The target is a Pseudomonas protein containing a LuxR-type helix-turn-helix domain. Its sequence is: MDIVIGSWKGTVRAKFSPREMEAVLLCANNLTVKQAAKQMSISPDSVTKRLLSAKFKVGVSSIRALVLESLRLGFIADASYSVPADPDKQPRERQHDGIFLA

The starting design is a 79-residue minibinder: SIKEEVEEMLEENEEMIKMLDGEIKAENERFLSFLREMFRRASGSGASYSSILRIAKLFRRALIEALANEDADDEDDDQ

Computed backbone of the complex, before any changes:
Amino acid sequence: MDIVIGSWKGTVRAKFSPREMEAVLLCANNLTVKQAAKQMSISPDSVTKRLLSAKFKVGVSSIRALVLESLRLGFIADASYSVPADPDKQPRERQHDGIFLA
Amino acid sequence: SIKEEVEEMLEENEEMIKMLDGEIKAENERFLSFLREMFRRASGSGASYSSILRIAKLFRRALIEALANEDADDEDDDQ
Repeated sequence: MDIVIGSWKGTVRAKFSPREMEAVLLCANNLTVKQAAKQMSISPDSVTKRLLSAKFKVGVSSIRALVLESLRLGFIADASYSVPADPDKQPRERQHDGIFLA
Repeated sequence: SIKEEVEEMLEENEEMIKMLDGEIKAENERFLSFLREMFRRASGSGASYSSILRIAKLFRRALIEALANEDADDEDDDQ
């Protein structure tokens, strides 16, 4: 099940838990840790712990490197990218860059 | 054109990487190579260029932050 947040989505290749993926995607959308915590309704410390776990899984030490390496490894992708395995998740049109958590 | 926008962004990212040193420079050169390969494979597909441009912009943001700090301490400390 792919998670889509703003311009970015998680893929089935990712070794992230759902909460880790949510945090990584929020950071890819340029949210700070505090802003991500607000969106996730958890403490900033909890977001930091999830990002630390994600950083460990991809072998990086910064949030920006985490996002870039996740893109390179194919763990996250542009939300407009077509995923043939799940047709109800086809992005026919580019998603707006705003929030898309309705 | 969006292809020209991608070309311009890749050149800008390359110039920013030249201002980095050491392992950080090498890591960012590898990501630039990854992105240039995606661009080369796109072969005139507008949808592919849009995705590449979005990734290039995310990369640019990371490069700007790295250069602004010079300490290479890339943690969430502001913004």

The site is largely helical, with the target's nonpolar Trp8, Val67, Leu68 and Leu71 lying among Asn30, Arg64, Arg72 and Asp78. The binder meets it with its second and third helices. All structures and binding effects here are computed, not measured. Each mutant is made from, and compared with, the parent sequence, meaning the best design so far.

## Positions 58 and 62

With Leu58 to Phe and Ala62 to Phe, predicted binding gets worse. On the third helix, Phe58 adds target Ala28 and Leu71 to its contacts, while Phe62 reaches beyond target Arg64 to Val67 and Leu68. However, the binder shifts and its Ile55 loses target Leu71, so two rings may be too bulky here.

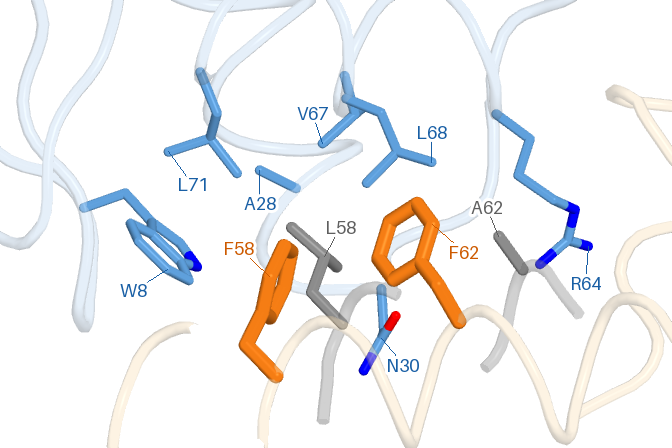
Leu58 to Phe and Ala62 to Phe near target Trp8 and Val67, with old side chains gray, new ones orange and target residues blue. Throughout, dashed lines are the polar contacts of just the one model drawn; the discussion ignores those that don't recur across predictions.

## Positions 47 and 54

For binding, Ala47 to Leu with Arg54 to Leu is predicted to be highly detrimental. No reliable bound arrangement emerges. Ala47 has no steady contact in the parent sequence, whereas Arg54 lies against target Trp8 and forms a salt bridge with target Asp78. Losing that charge pair is a plausible cause.

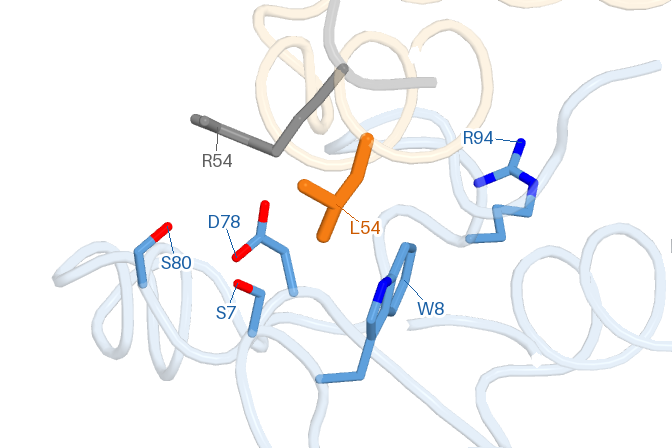
Arg54 to Leu beside target Trp8 and Asp78.

## Positions 34, 54, 55 and 58

The mutant combining Phe34 to Met, Arg54 to Lys, Ile55 to Glu and Leu58 to Val is expected to bind far worse. It cannot be placed with confidence. The original residues at 54, 55 and 58 all touch target Trp8, so the replacements may jointly disrupt packing around that ring.

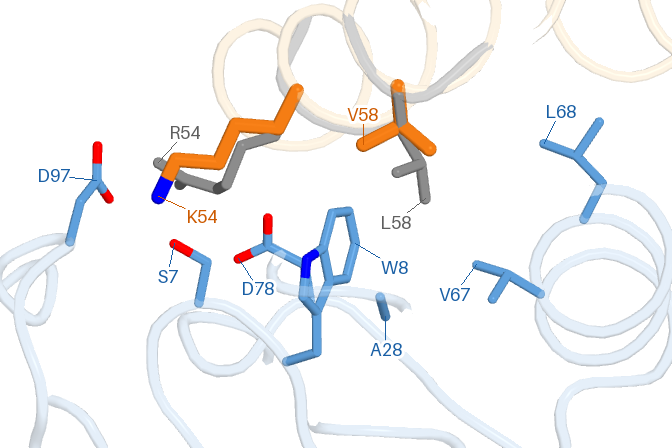
Leu58 to Val and Arg54 to Lys, overlaid on the parent pose near target Trp8, Val67 and Asp78.

## Positions 55 and 74

Under Ile55 to Glu and Asp74 to Glu, modelled target engagement is greatly reduced. The binding geometry becomes uncertain. Lengthening the loop acid beside target Ser62 is chemically mild; putting a charge where Ile55 meets the nonpolar target Trp8 and Leu71 seems the likelier problem.

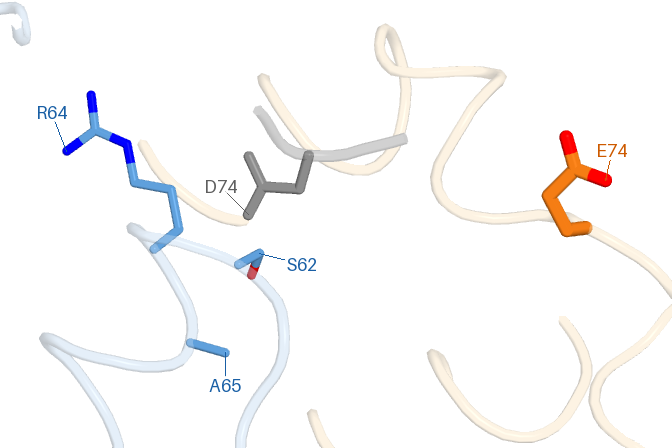
Asp74 to Glu, overlaid on the parent pose near target Ser62 and Arg64.

## Positions 58 and 62 again

For Leu58 to Gly with Ala62 to Asn, the computed verdict is a large loss. No dependable pose is found. Glycine removes the side chain that touches target Trp8 and Val67, and both new residues favor helices less than the originals, so packing and helix stability may both suffer.

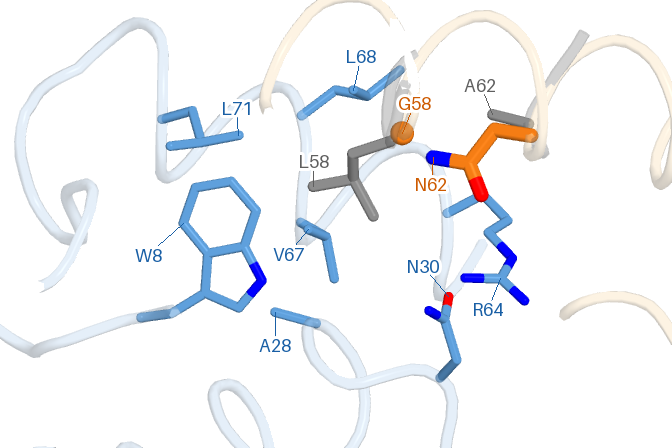
Leu58 to Gly and Ala62 to Asn, overlaid on the parent pose near target Trp8, Arg64 and Val67.

## Positions 62 and 74

When it comes to Ala62 to Asp with Asp74 to Asn, predicted binding gets much worse. The mutant has no clear placement. An acid at 62 might seem to suit target Arg64, but it would also sit near the nonpolar target Leu68, where shedding water could be costly.

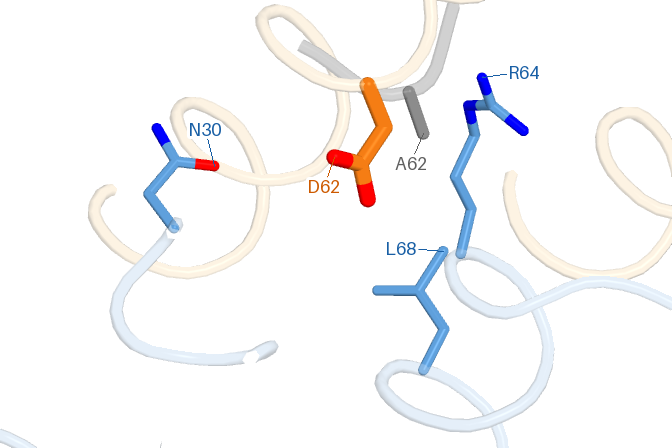
Ala62 to Asp near target Asn30, Arg64 and Leu68.

## Positions 34 and 47

Phe34 to Tyr with Ala47 to Leu is detrimental to modelled binding. Tyr34 keeps the contact with target Arg72, and Leu47 gains one with target Tyr81 as the binder moves. These contacts do not explain the decline.

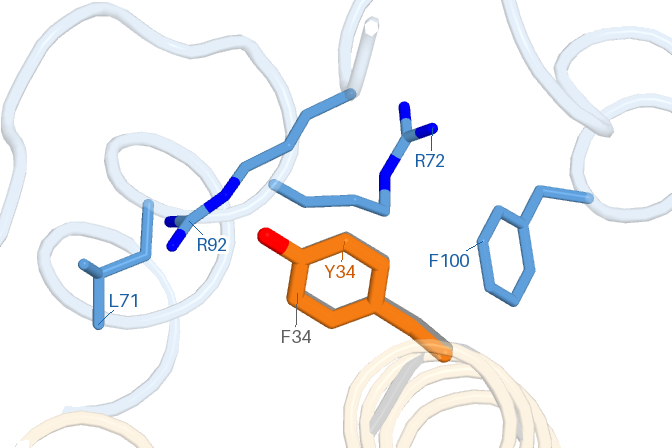
Phe34 to Tyr near target Leu71 and Arg72, with the old binder overlaid on the new pose.

## Positions 31, 47, 59 and 61

The mutant with Phe31 to Pro, Ala47 to Phe, Phe59 to Asn and Arg61 to His is predicted to bind far worse. Its position on the target is unresolved. It gives up both rings that cover target Leu68 and the arginine that hydrogen-bonds to target Asn30, and proline may also distort the second helix.

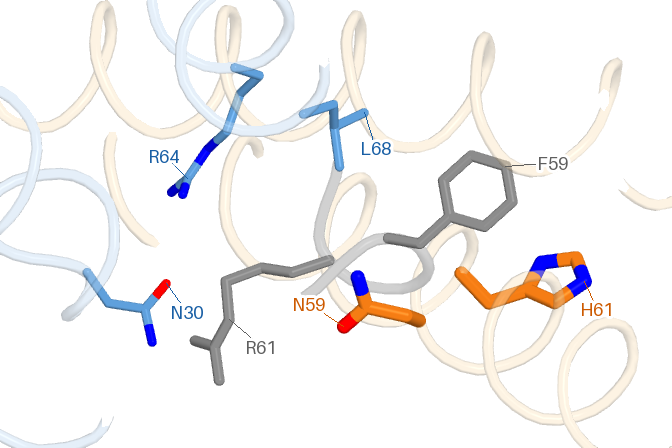
Phe59 to Asn and Arg61 to His, overlaid on the parent pose near target Asn30 and Leu68.

## Positions 31, 34, 78 and 79

With binder Phe31 to Leu, Phe34 to Ile, Asp78 to Trp and Gln79 to Thr, computed engagement falls sharply. No convincing complex results. The two tail positions have no steady contacts to lose, but both phenylalanines rest against target Arg72, whose flat charged group may prefer aromatic neighbors.

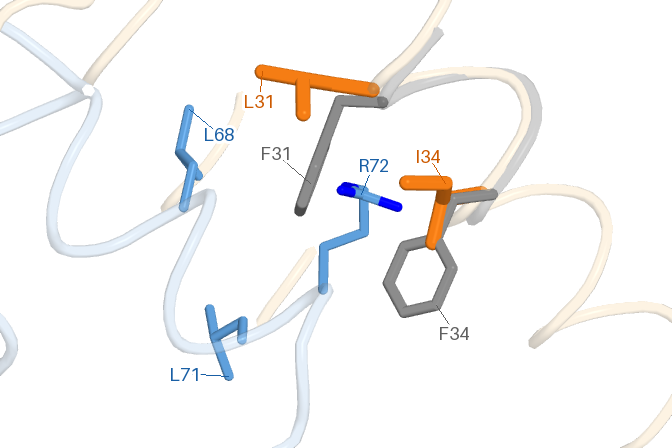
Phe31 to Leu and Phe34 to Ile, overlaid on the parent pose near target Leu68, Leu71 and Arg72.

## Positions 55 and 65

The predicted verdict on Ile55 to Tyr with Glu65 to Trp is a heavy loss. The pose is too uncertain to read. Tyrosine may crowd target Trp8 and Leu71, while tryptophan cannot keep the salt bridge from Glu65 to target Arg64.

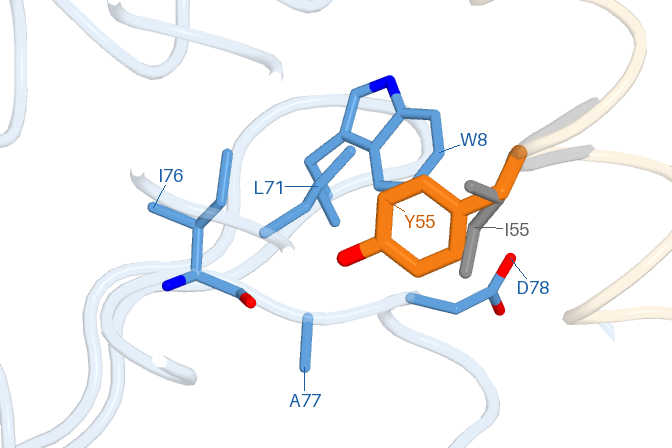
Ile55 to Tyr, overlaid on the parent pose near target Trp8 and Leu71.

## Positions 23 and 62

With Glu23 to Lys and Ala62 to Leu, predicted binding gets much better. Lys23 only grazes target Ser61. Leu62 keeps alanine's contact with target Arg64 and adds Val67 and Leu68, as phenylalanine does in the earlier mutant, but perhaps with an easier fit. The binder repositions, its Arg30 forming a salt bridge with target Glu69 and its Ala66 meeting target Arg64. Neither replacement is tested alone, and both carry forward into the parent sequence.

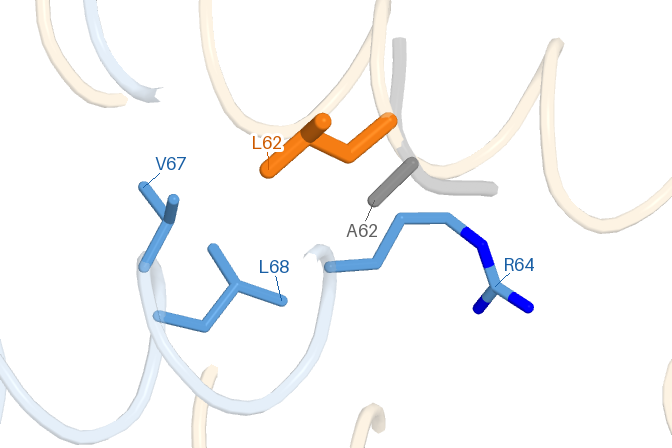
Ala62 to Leu beside target Arg64, Val67 and Leu68.

## Positions 28, 51, 62 and 77

Together, Asn28 to Asp, Ser51 to Met, Leu62 to Arg and Asp77 to Glu are expected to be very detrimental to binding. No trustworthy pose remains. Arginine would bring charge to target Val67 and Leu68, and methionine lacks the hydroxyl that lets Ser51 hydrogen-bond to target Asp78; either could contribute.

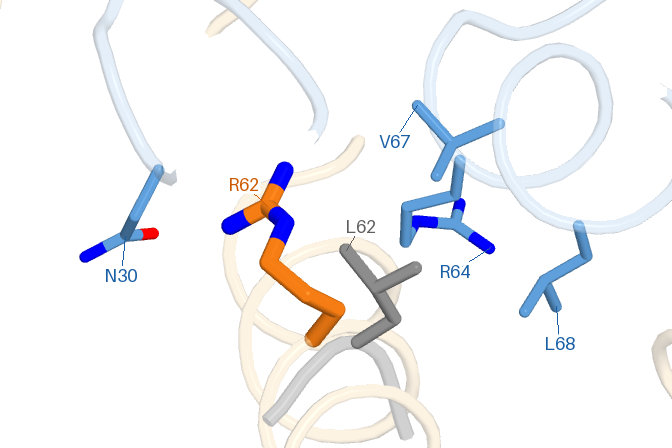
Leu62 to Arg, overlaid on the parent pose near target Arg64, Val67 and Leu68.

## Positions 34 and 65

The mutant with Phe34 to Met and Glu65 to Asp is judged far worse in computed binding. In a shifted pose, Met34 keeps target Arg72 but loses Leu71, while Asp65 rests against target Arg64, which Glu65 only brushes. The missing ring is a plausible cause.

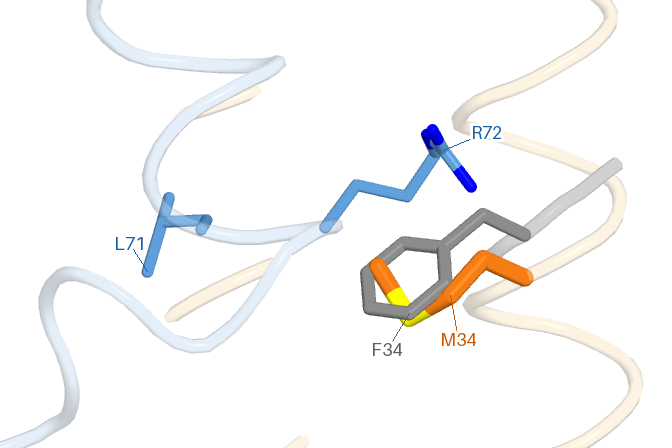
Phe34 to Met beside target Leu71 and Arg72.

## Positions 43 and 45

With Ser43 to Lys and Ser45 to Asp, modelled engagement improves over the parent sequence. Neither loop position steadily touches the target before or after, and binder Ser51 loses its packing against target Asp78, so the contacts leave the gain unexplained. Both replacements are kept.

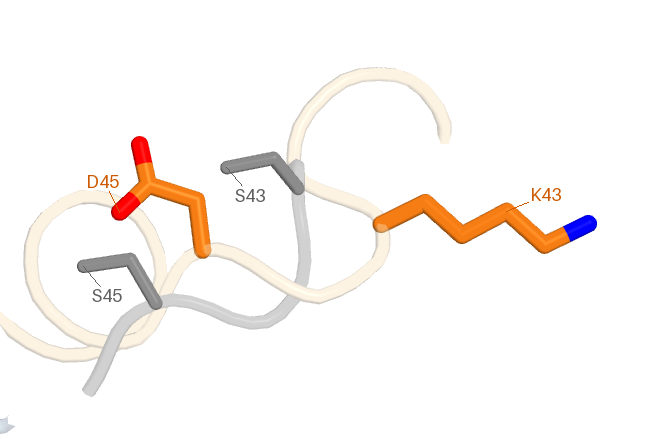
Ser43 to Lys and Ser45 to Asp, with no target residue near enough to draw.

## Positions 59 and 74

For Phe59 to Val with Asp74 to Leu, the prediction is a large loss. Val59 still reaches target Leu68, but position 74 loses its light touch on target Ile63. The binder shifts and its Phe34 leaves target Leu71, suggesting that the pair unsettles packing beyond the replaced positions.

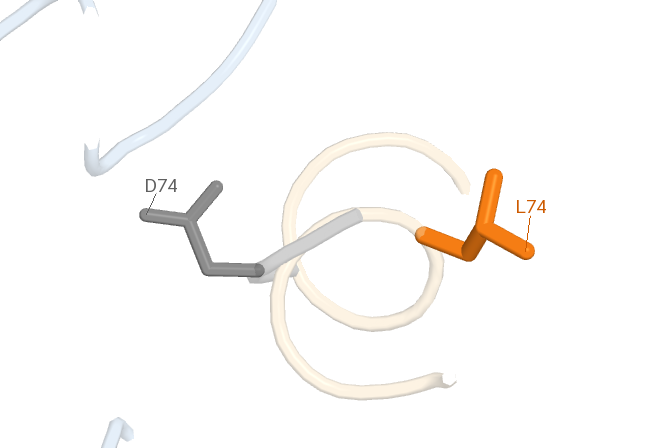
Asp74 to Leu, with the old binder overlaid on the new pose and no target residue near enough to draw.

## Positions 4, 11, 48 and 52

When it comes to Glu4 to Lys, Glu11 to Arg, Ser48 to Arg and Ile52 to Val, predicted binding gets better. The two first-helix positions make no steady contact. Where Ser48 only grazes target Tyr81, the longer Arg48 hydrogen-bonds to it and lies against both Tyr81 and Phe100. Val52 newly meets target Phe100, and binder Met38 gains target Ile99 and Phe100. This wider hold on the target's loops may explain the gain. All four replacements carry forward.

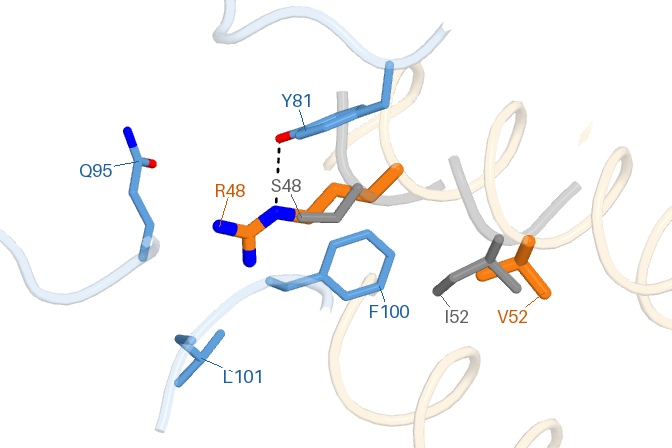
Ser48 to Arg and Ile52 to Val near target Tyr81 and Phe100.

## Positions 23, 38, 59 and 61

Combining Lys23 to His, Met38 to Leu, Phe59 to Val and Arg61 to Tyr is strongly detrimental to computed binding. Leu38 loses target Ile99 and Phe100, and Val59 scarcely reaches target Leu68. Tyr61 still touches target Asn30 but lacks arginine's hydrogen bonds to it and to the target's Ala28 backbone. These losses probably add up.

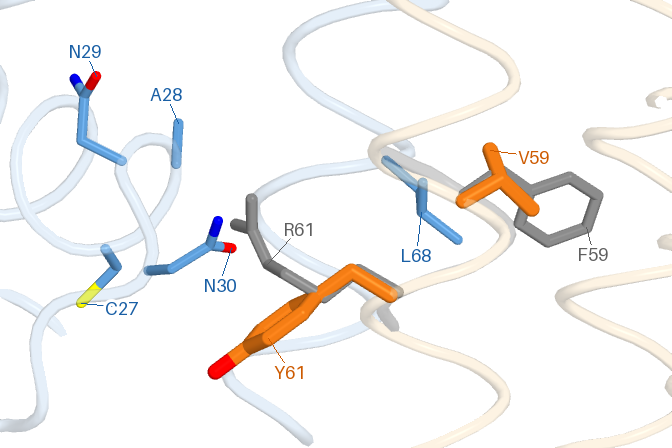
Arg61 to Tyr and Phe59 to Val near target Ala28, Asn30 and Leu68.

## The resulting design

The best design overall is: SIKKEVEEMLRENEEMIKMLDGKIKAENERFLSFLREMFRRAKGDGARYSSVLRIAKLFRRLLIEALANEDADDEDDDQ

It carries Glu4 to Lys, Glu11 to Arg, Glu23 to Lys, Ser43 to Lys, Ser45 to Asp, Ser48 to Arg, Ile52 to Val and Ala62 to Leu. It is predicted to bind far better than the start, with a confidently modelled interface.

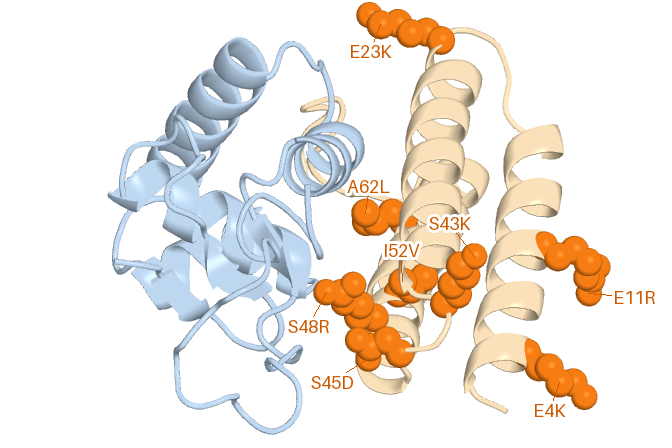
The whole complex, with the target pale blue, the binder pale orange and replaced side chains as orange spheres.

Every mutant combines replacements, so preferences at single positions are inferences. The predictions favor a nonpolar center on the binder: phenylalanines at 31, 34 and 59 along target Leu68, Leu71 and Arg72, aliphatic residues at 55 and 58 against target Trp8, and leucine at 62 over target Val67 and Leu68.

Around that center, they favor polar partners: binder Arg30 for target Glu69, binder Ser51 and Arg54 for target Asp78, and binder Arg61 for target Asn30. Binder Met38, Arg48 and Val52 extend the interface over target Tyr81, Ile99 and Phe100. The predictions disfavor mutants that put charge at 55 or 62, add rings at 55, 58 or 62, remove the central phenylalanines, or place proline or glycine in the contacting helices.